Shaping a minibinder against a cupin domain from Pontiella

The target is a cupin type-2 domain-containing protein from Pontiella. Its site combines strands bearing both hydrophobic and charged side chains with neighbouring loops. The binder is a helical miniprotein of 68 residues.

Target sequence: MDIYNVENGETVFDQDGCVGTRLYEAAGCEYVHLAIAPGGGIPEHALPLAVSFYVLEGRGRCTVSGAECEVSAGEMVECPPNEPRGWRNESAETLQVLVIKRAANRAGHELR

Starting binder: QSAEERHDEALRRYLSDEQAAEVMRIAQTSLSSREAEEAFEEFLRKYGGEVSAEAAEAARKIVQIFMQ

A model of the two together, with the target as the first chain:
């Protein structure tokens, strides 16, 4: 049994008060922990993968496909492939988000 | 202006048109942050003598945004 956490993961993003740590990857999936400091965030961007964002702690403003909503601990946002997405933490506490990236089911790529 | 157009424009402040197009291709086609990182290191090997350390850092940051 292997245990994956921020301390044994690889930092894959460190910008604008946001630190991303890869926890695990396998079978066309990648799991990243985001820690977003107060005032920090990630600009809008798009990716050809479906992405789930599950808030572990705190709250933040999530933008998906032009729609914007505050998302808090225990809530999940689904982002379709190729739709712009971004985050901003306007709170006084660190926002922690589990990011789950999944290959599209049959988008012409072979899952491995 | 779309998010992709903003990132492309930012890249072109530091890179040639050919280089910026390749960086955007890496960002838009990679299926994991590991794959993107590997492809970006290959980009640096190909263009290394033409890309300053500052330009490489700026481009890497944009690729990393797309993987989130």
């Amino acid at each position: 049994m292997d245990i994956y956490n921020v301390e044994n993961g690889e930092t894959v993003f460190d910008q604008d008060g946001c630190v991303g740590t890869r926890l695990y990857e396998a079978a066309g999936c990648e799991y990243v922990h985001l820690a977003i400091a107060p005032g920090g965030g990630i600009p809008e961007h798009a990716l050809p993968l479906a992405v789930s964002f599950y808030v572990l702690e705190g709250r933040g403003r999530c933008t998906v496909s032009g729609a914007e909503c505050e998302v808090s601990a225990g809530e999940m946002v689904e982002c379709p492939p190729n739709e712009p997405r971004g985050w901003r933490n306007e709170s006084a506490e660190t926002l922690q988000v589990l990011v789950i990236k999944r290959a599209a089911n049959r988008a012409g790529h072979e899952l491995r | 202006q779309s998010a992709e157009e903003r990132h492309d424009e930012a890249l072109r402040r530091y890179l040639s048109d050919e280089q910026a197009a390749e960086v955007m291709r890496i960002a838009q086609t990679s299926l994991s942050s590991r794959e993107a990182e590997e492809a970006f290191e290959e980009f640096l090997r190909k263009y290394g003598g033409e890309v300053s350390a500052e330009a490489a850092e700026a481009a890497r940051k944009i690729v990393q945004i797309f993987m989130q």

All structures and binding outcomes here are computed, not measured. Each variant is made from and compared with the parent, the best design so far. Edited residues always belong to the binder, and the residues they touch to the target.

1. Q: Glu4 in helix 1 has no steady contact, loop residue Ser32 grazes target Glu25 and Glu30, and Glu37 in helix 3 lies near target Glu10. Might Glu4→Asn + Ser32→Thr + Glu37→Ile be expected to bind more poorly?
A: No; it should bind better, and becomes the parent. Asn4 packs against target Ala46 and hydrogen-bonds to its backbone, while Thr32 and Ile37 touch only lightly. The new bond and the removal of like-charge repulsion may both help, but neither is isolated.

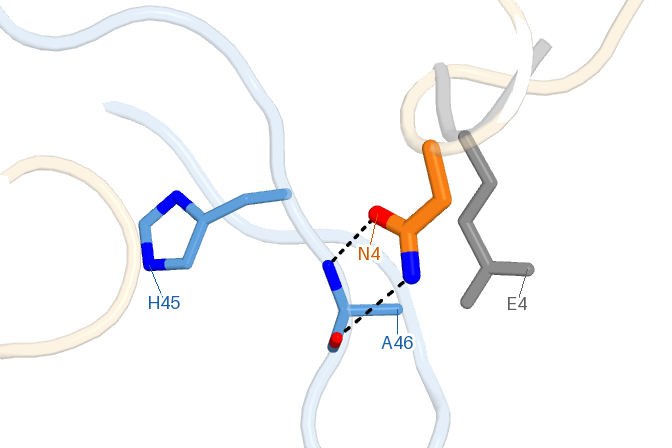
Glu4→Asn beside target His45 and Ala46, with the old side chain gray, the new one orange and target residues blue. Here and below, any dashes link polar atoms that lie close in one sampled model; the text goes by what most predictions agree on, which may be fewer bonds.

2. Q: Arg34 in helix 3 forms a salt bridge with target Glu25 but also lies against the like-charged target Arg22. Evaluate Arg34→Lys: better binder, worse binder, or equivalent?
A: Equivalent, by prediction, so the parent stays. Lys34 only brushes both residues, perhaps giving up attraction and repulsion together.

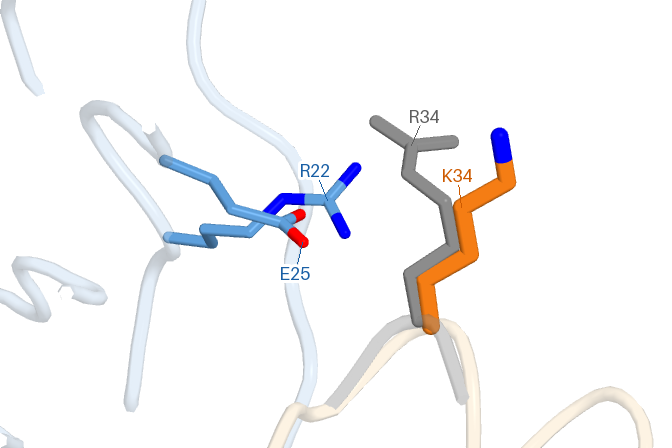
Arg34→Lys near target Arg22 and Glu25.

3. Q: Gln28 in helix 2 skims target Leu47 and Pro48, and Glu41 in helix 3 has no steady partner. Is Gln28→Glu + Glu41→Arg an improvement over the parent?
A: Yes, a predicted improvement, and both edits are kept. Neither residue gains a contact, so the contacts leave the result unexplained.

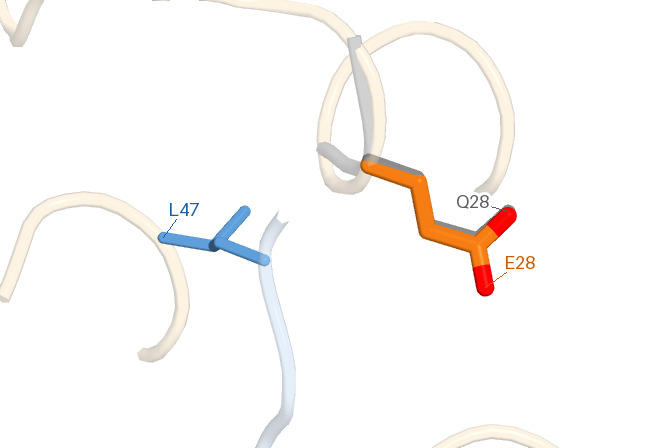
Gln28→Glu near target Leu47.

4. Q: Loop residue Leu31 rests on target Ala103, and Ile37 grazes target Val12 and Arg22. Ile65 in helix 4 packs against target Phe13, Pro43 and His45. Might Leu31→Glu + Ile37→Glu + Ile65→Ser be expected to bind more poorly?
A: Yes, far poorer binding is expected, and the variant is dropped. It cannot be placed reliably on the target. Stripping away hydrophobic surface is a plausible cause, though the edits cannot be separated.

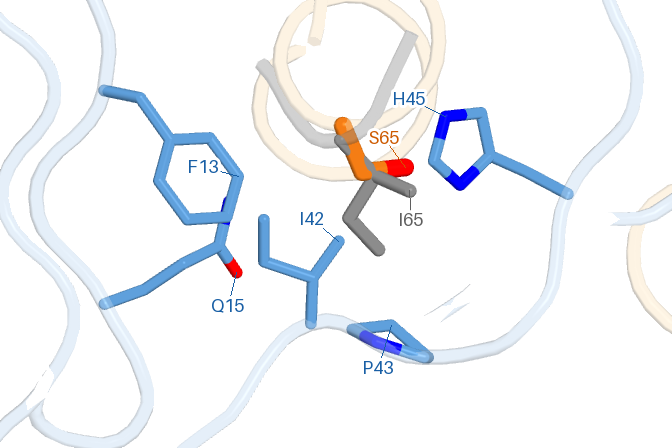
Ile65→Ser among target Phe13, Ile42, Pro43 and His45.

5. Q: Leu31 contacts target Ala103, and Arg34 pairs with target Glu25 beside Arg22. Evaluate Leu31→Phe + Arg34→Gly: better binder, worse binder, or equivalent?
A: A worse binder in the model, and not kept. Phe31 spreads across target Gly28, Cys29, Leu49, Arg102 and Ala103, while Gly34 loses the salt bridge. Lysine lost that bridge without penalty, so glycine's tendency to loosen helices or the ring's bulk seems likelier to matter.

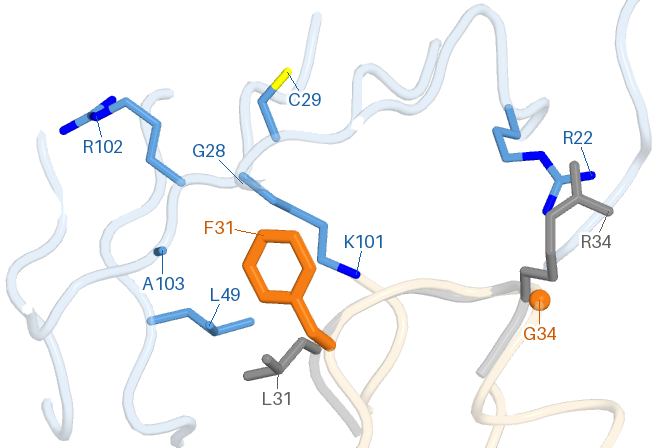
Leu31→Phe + Arg34→Gly with target Arg22, Gly28, Cys29, Leu49, Arg102 and Ala103.

6. Q: Phe66 in helix 4 lies against target His45 and Leu47. Is Phe66→Met an improvement over the parent?
A: No, it is predicted to be a large step backward and is discarded. No dependable bound arrangement emerges. Methionine is also hydrophobic, which suggests that the flat, rigid ring itself matters.

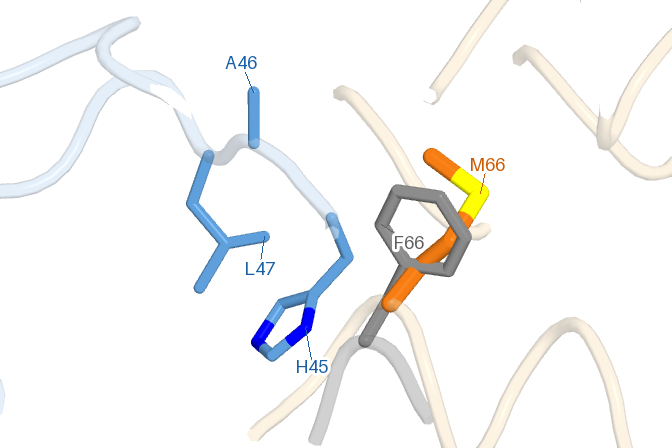
Phe66→Met beside target His45, Ala46 and Leu47.

7. Q: His7 in helix 1 hydrogen-bonds to the backbone of target Glu44. Might His7→Leu be expected to bind more poorly?
A: No; it should bind better, and is carried forward. Leu7 gives up the bond and only skims target Pro43, Glu44 and His45. Binder Gln64 gains packing on target Val12 and a bond to the Asp14 backbone, while binder Ile65 leaves target Phe13. The benefit may be indirect, through a reseated helix 4.

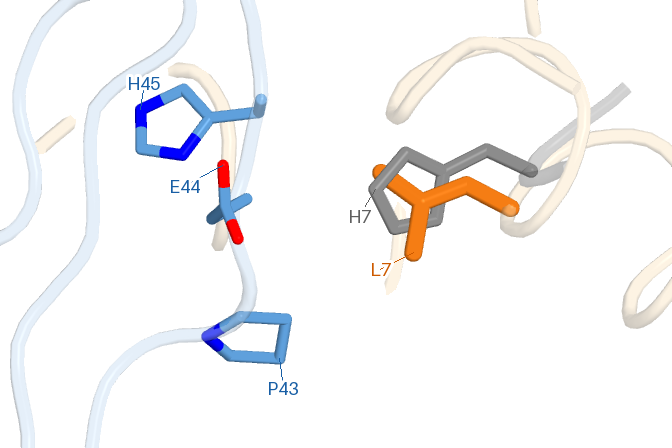
His7→Leu beside target Pro43, Glu44 and His45.

8. Q: Tyr14 in helix 1 has no steady contact, and Ile37 brushes target Val12 and Arg22. Met67 in helix 4 packs against target Val12, and its backbone bonds to target Lys101. Evaluate Tyr14→Arg + Ile37→Glu + Met67→Gln: better binder, worse binder, or equivalent?
A: A much worse binder by prediction, so the parent stands. Arg14 finds no partner, and Glu37 bridges to target Arg22 but sits near Glu10. Gln67 adds a bond to target Lys101 yet leaves Val12, as does binder Gln64. The new polar contacts apparently cannot offset the combined cost of repulsion, lost packing or a disturbed fold.

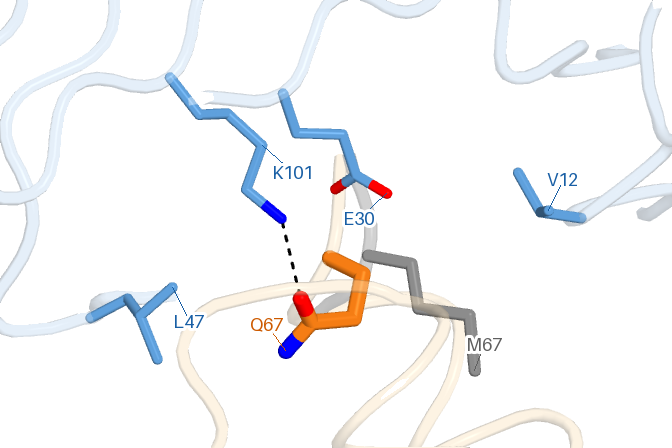
Met67→Gln with target Val12, Glu30, Leu47 and Lys101.

9. Q: Gln68, the binder's C-terminal residue, packs against target Phe13 and Ile42. Is Gln68→Ile an improvement over the parent?
A: Yes, a computed improvement, giving a new parent. Ile68 keeps those contacts and reaches target Leu34, while binder Lys61 gains a salt bridge with target Asp16. A branched hydrocarbon probably suits this greasy pocket better than an amide does.

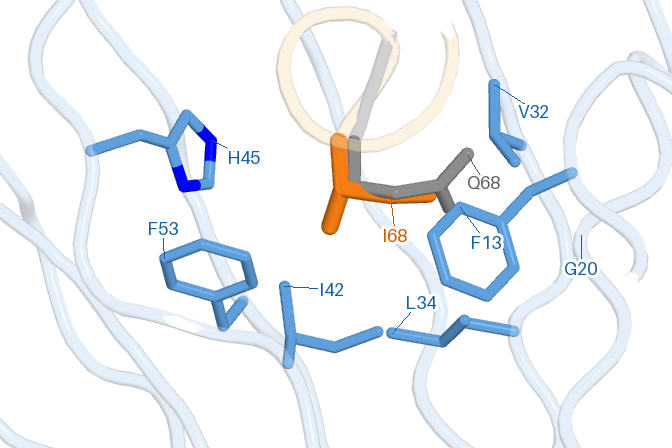
Gln68→Ile among target Phe13, Leu34, Ile42 and Phe53.

10. Q: Ile68 sits against target Phe13, Leu34 and Ile42. Might Ile68→Trp be expected to bind more poorly?
A: Yes, far poorer binding is expected, and isoleucine stays. Trp68 reaches on to target His45, Phe53, Trp87 and Val99. However, binder Lys61 loses its salt bridge, and the backbone of binder Phe66 loses a bond to target Lys101. The large ring may fit only by displacing helix 4.

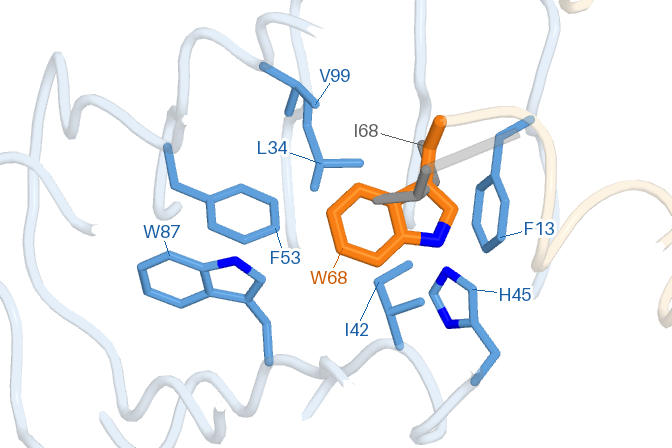
Ile68→Trp among target Phe13, Leu34, Ile42, Phe53, Trp87 and Val99.

11. Q: Ala3 in helix 1 touches target Glu44. Gln64 in helix 4 packs against target Val12 and Phe13 and hydrogen-bonds to Gln15 and the Asp14 backbone. Evaluate Ala3→Gly + Gln64→Met: better binder, worse binder, or equivalent?
A: A far worse binder in the model, and set aside. Met64 keeps the packing but cannot make those bonds, and binder Lys61, Phe66 and Met67 also lose contacts. The missing amide is a likely cause, though Gly3, now scarcely touching, may contribute.

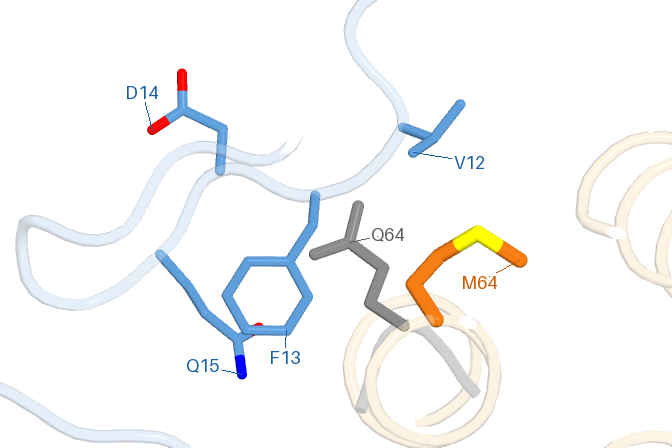
Gln64→Met beside target Val12, Phe13, Asp14 and Gln15.

12. Q: Ala27 in helix 2 just reaches target Leu47. Is Ala27→Leu an improvement over the parent?
A: No, it is predicted to be a large step backward and is not kept. Leu27 packs against target Leu47, and binder Arg6, Leu7 and Leu31 gain contacts on the same loop. Across the site, binder Ser33 and Gln64 leave target Val12, and Lys61 leaves Asp16. The extra bulk may tilt the binder away from that side.

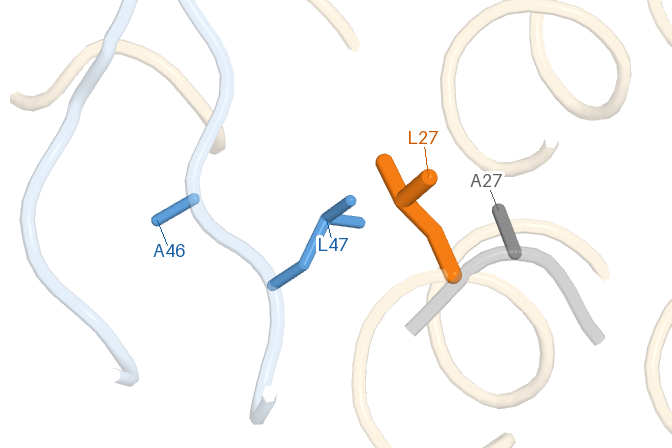
Ala27→Leu beside target Ala46 and Leu47.

13. Q: Ala3 rests against target Glu44. Might Ala3→Ser be expected to bind more poorly?
A: No; binding should be similar, so alanine remains. Ser3 keeps the same contact, suggesting that either small side chain serves.

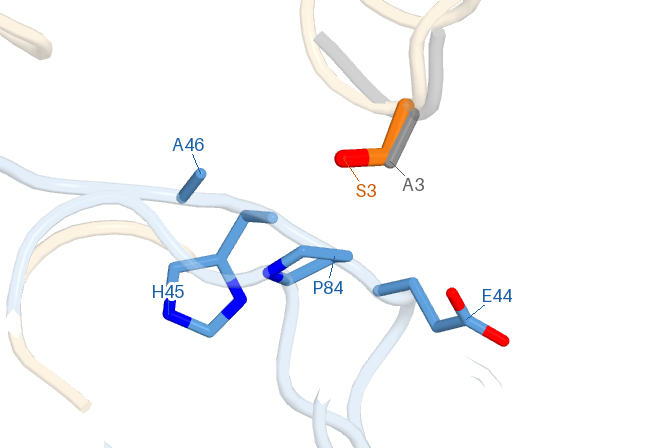
Ala3→Ser near target Glu44, His45, Ala46 and Pro84.

14. Q: Leu7 skims target Pro43 to His45, Glu28 grazes target Leu47 and Pro48, and Ile68 occupies its pocket. Evaluate Leu7→Asn + Glu28→Lys + Ile68→Val: better binder, worse binder, or equivalent?
A: A much worse binder by prediction, and dropped. Asn7 and Lys28 remain peripheral, and Val68 touches the same residues as isoleucine. Yet binder Lys61 and Phe66 lose their polar links. Looser pocket filling or the loss of Leu7 could be responsible.

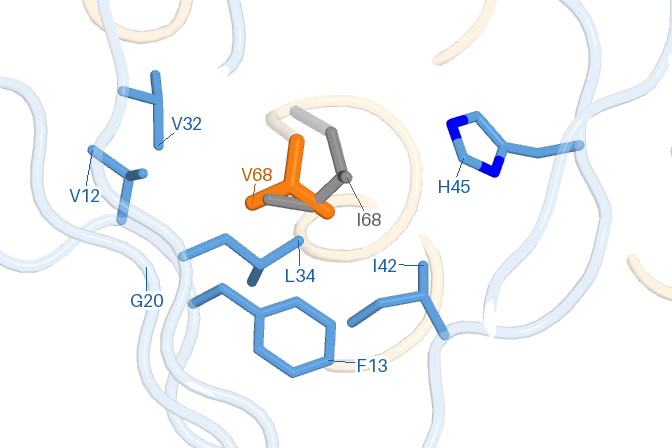
Ile68→Val among target Phe13, Val32, Leu34 and Ile42.

15. Q: Glu28 lies at the fringe of target Leu47 and Pro48. Is Glu28→Lys alone an improvement over the parent?
A: No, it is predicted to be on par, and glutamate stays. Lys28 touches just as lightly, so charge here seems unimportant. That points to Asn7, Val68 or both in the previous variant.

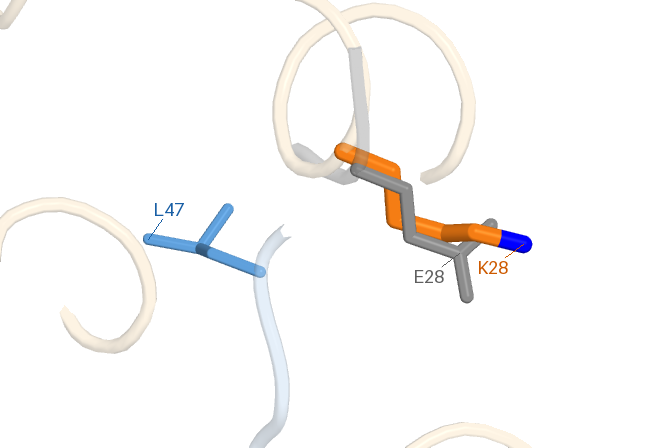
Glu28→Lys near target Leu47.

16. Q: Asn4 bonds to the backbone of target Ala46, Gln64 bonds to target Asp14 and Gln15, and Ile65 packs against target Pro43 and His45. Might Asn4→Ser + Gln64→Phe + Ile65→Phe be expected to bind more poorly?
A: Yes, far poorer binding is expected, and the parent holds. Ser4 loses steady contact, and all those hydrogen bonds disappear. Both rings lie against target Phe13, while binder Ile68 withdraws from target Leu34 and Ile42. Crowding and lost bonds may share the blame.

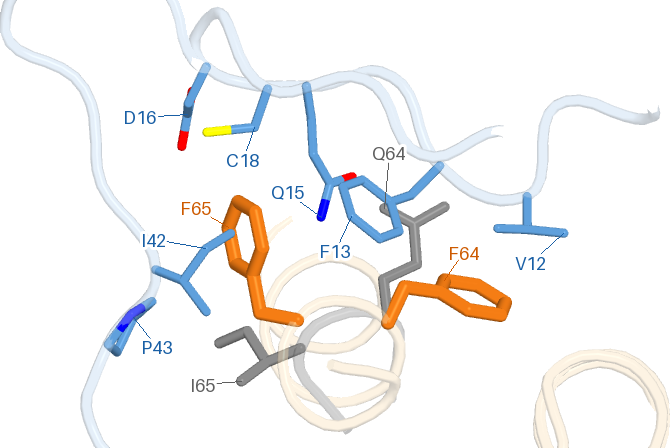
Gln64→Phe + Ile65→Phe with target Phe13, Gln15, Ile42 and Pro43.

17. Q: Ser33 in helix 3 touches target Val12 and hydrogen-bonds to target Arg22 and Glu30. Evaluate Ser33→Met: better binder, worse binder, or equivalent?
A: A worse binder in the model, so serine is retained. Met33 packs against target Val12, Arg22, Glu30 and Val32, but only its backbone bond to Glu30 survives. These charged neighbours probably prefer a hydroxyl to added hydrophobic bulk.

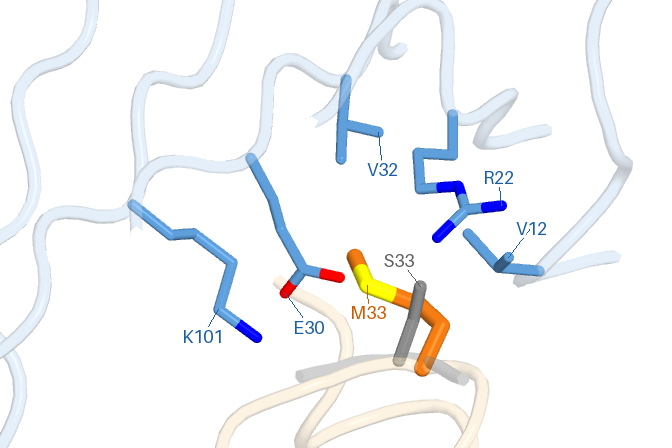
Ser33→Met among target Val12, Arg22, Glu30 and Val32.

The best design overall is variant 9, carrying Glu4→Asn + His7→Leu + Gln28→Glu + Ser32→Thr + Glu37→Ile + Glu41→Arg + Gln68→Ile. It is predicted to bind far better than the start, with a confidently modelled interface.

Final binder: QSANERLDEALRRYLSDEQAAEVMRIAETSLTSREAIEAFREFLRKYGGEVSAEAAEAARKIVQIFMI

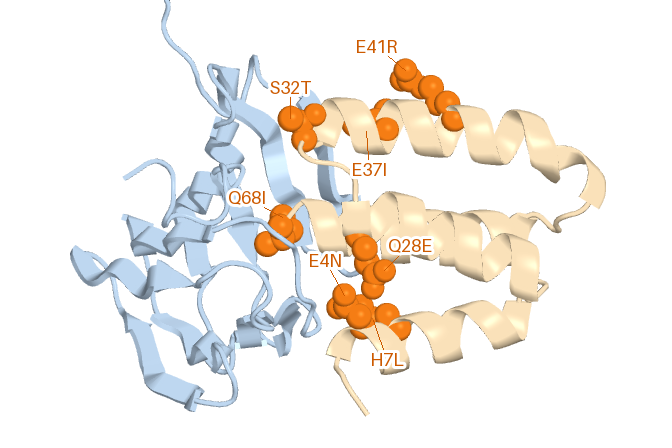
The whole final complex, with the target pale blue, the binder pale orange and side chains that differ from the start as orange spheres.

The predictions favor an interface carried by the binder's helix 4 and C-terminus. They support aromatic Phe66 against target His45 and Leu47, and mid-sized, aliphatic Ile68 against target Phe13, Leu34 and Ile42. Hydrophobic Ile65 and Met67 also appear useful, though they are changed only alongside other edits.

Around this core, the models favor polar partners: binder Ser33 for target Arg22 and Glu30 and, less certainly, Gln64 for Asp14 and Gln15, Lys61 for Asp16, and Asn4 for the Ala46 backbone. Binder position 7 does better with leucine than histidine, while positions 3, 28 and 34 allow some latitude.

The predictions discourage bulk at binder positions 27, 33 and 68, loss of the ring at 66, and possibly an acid at 37 near target Glu10. Extra contacts at one position tend not to pay when they cost the hydrogen bonds and salt bridges that seat the binder.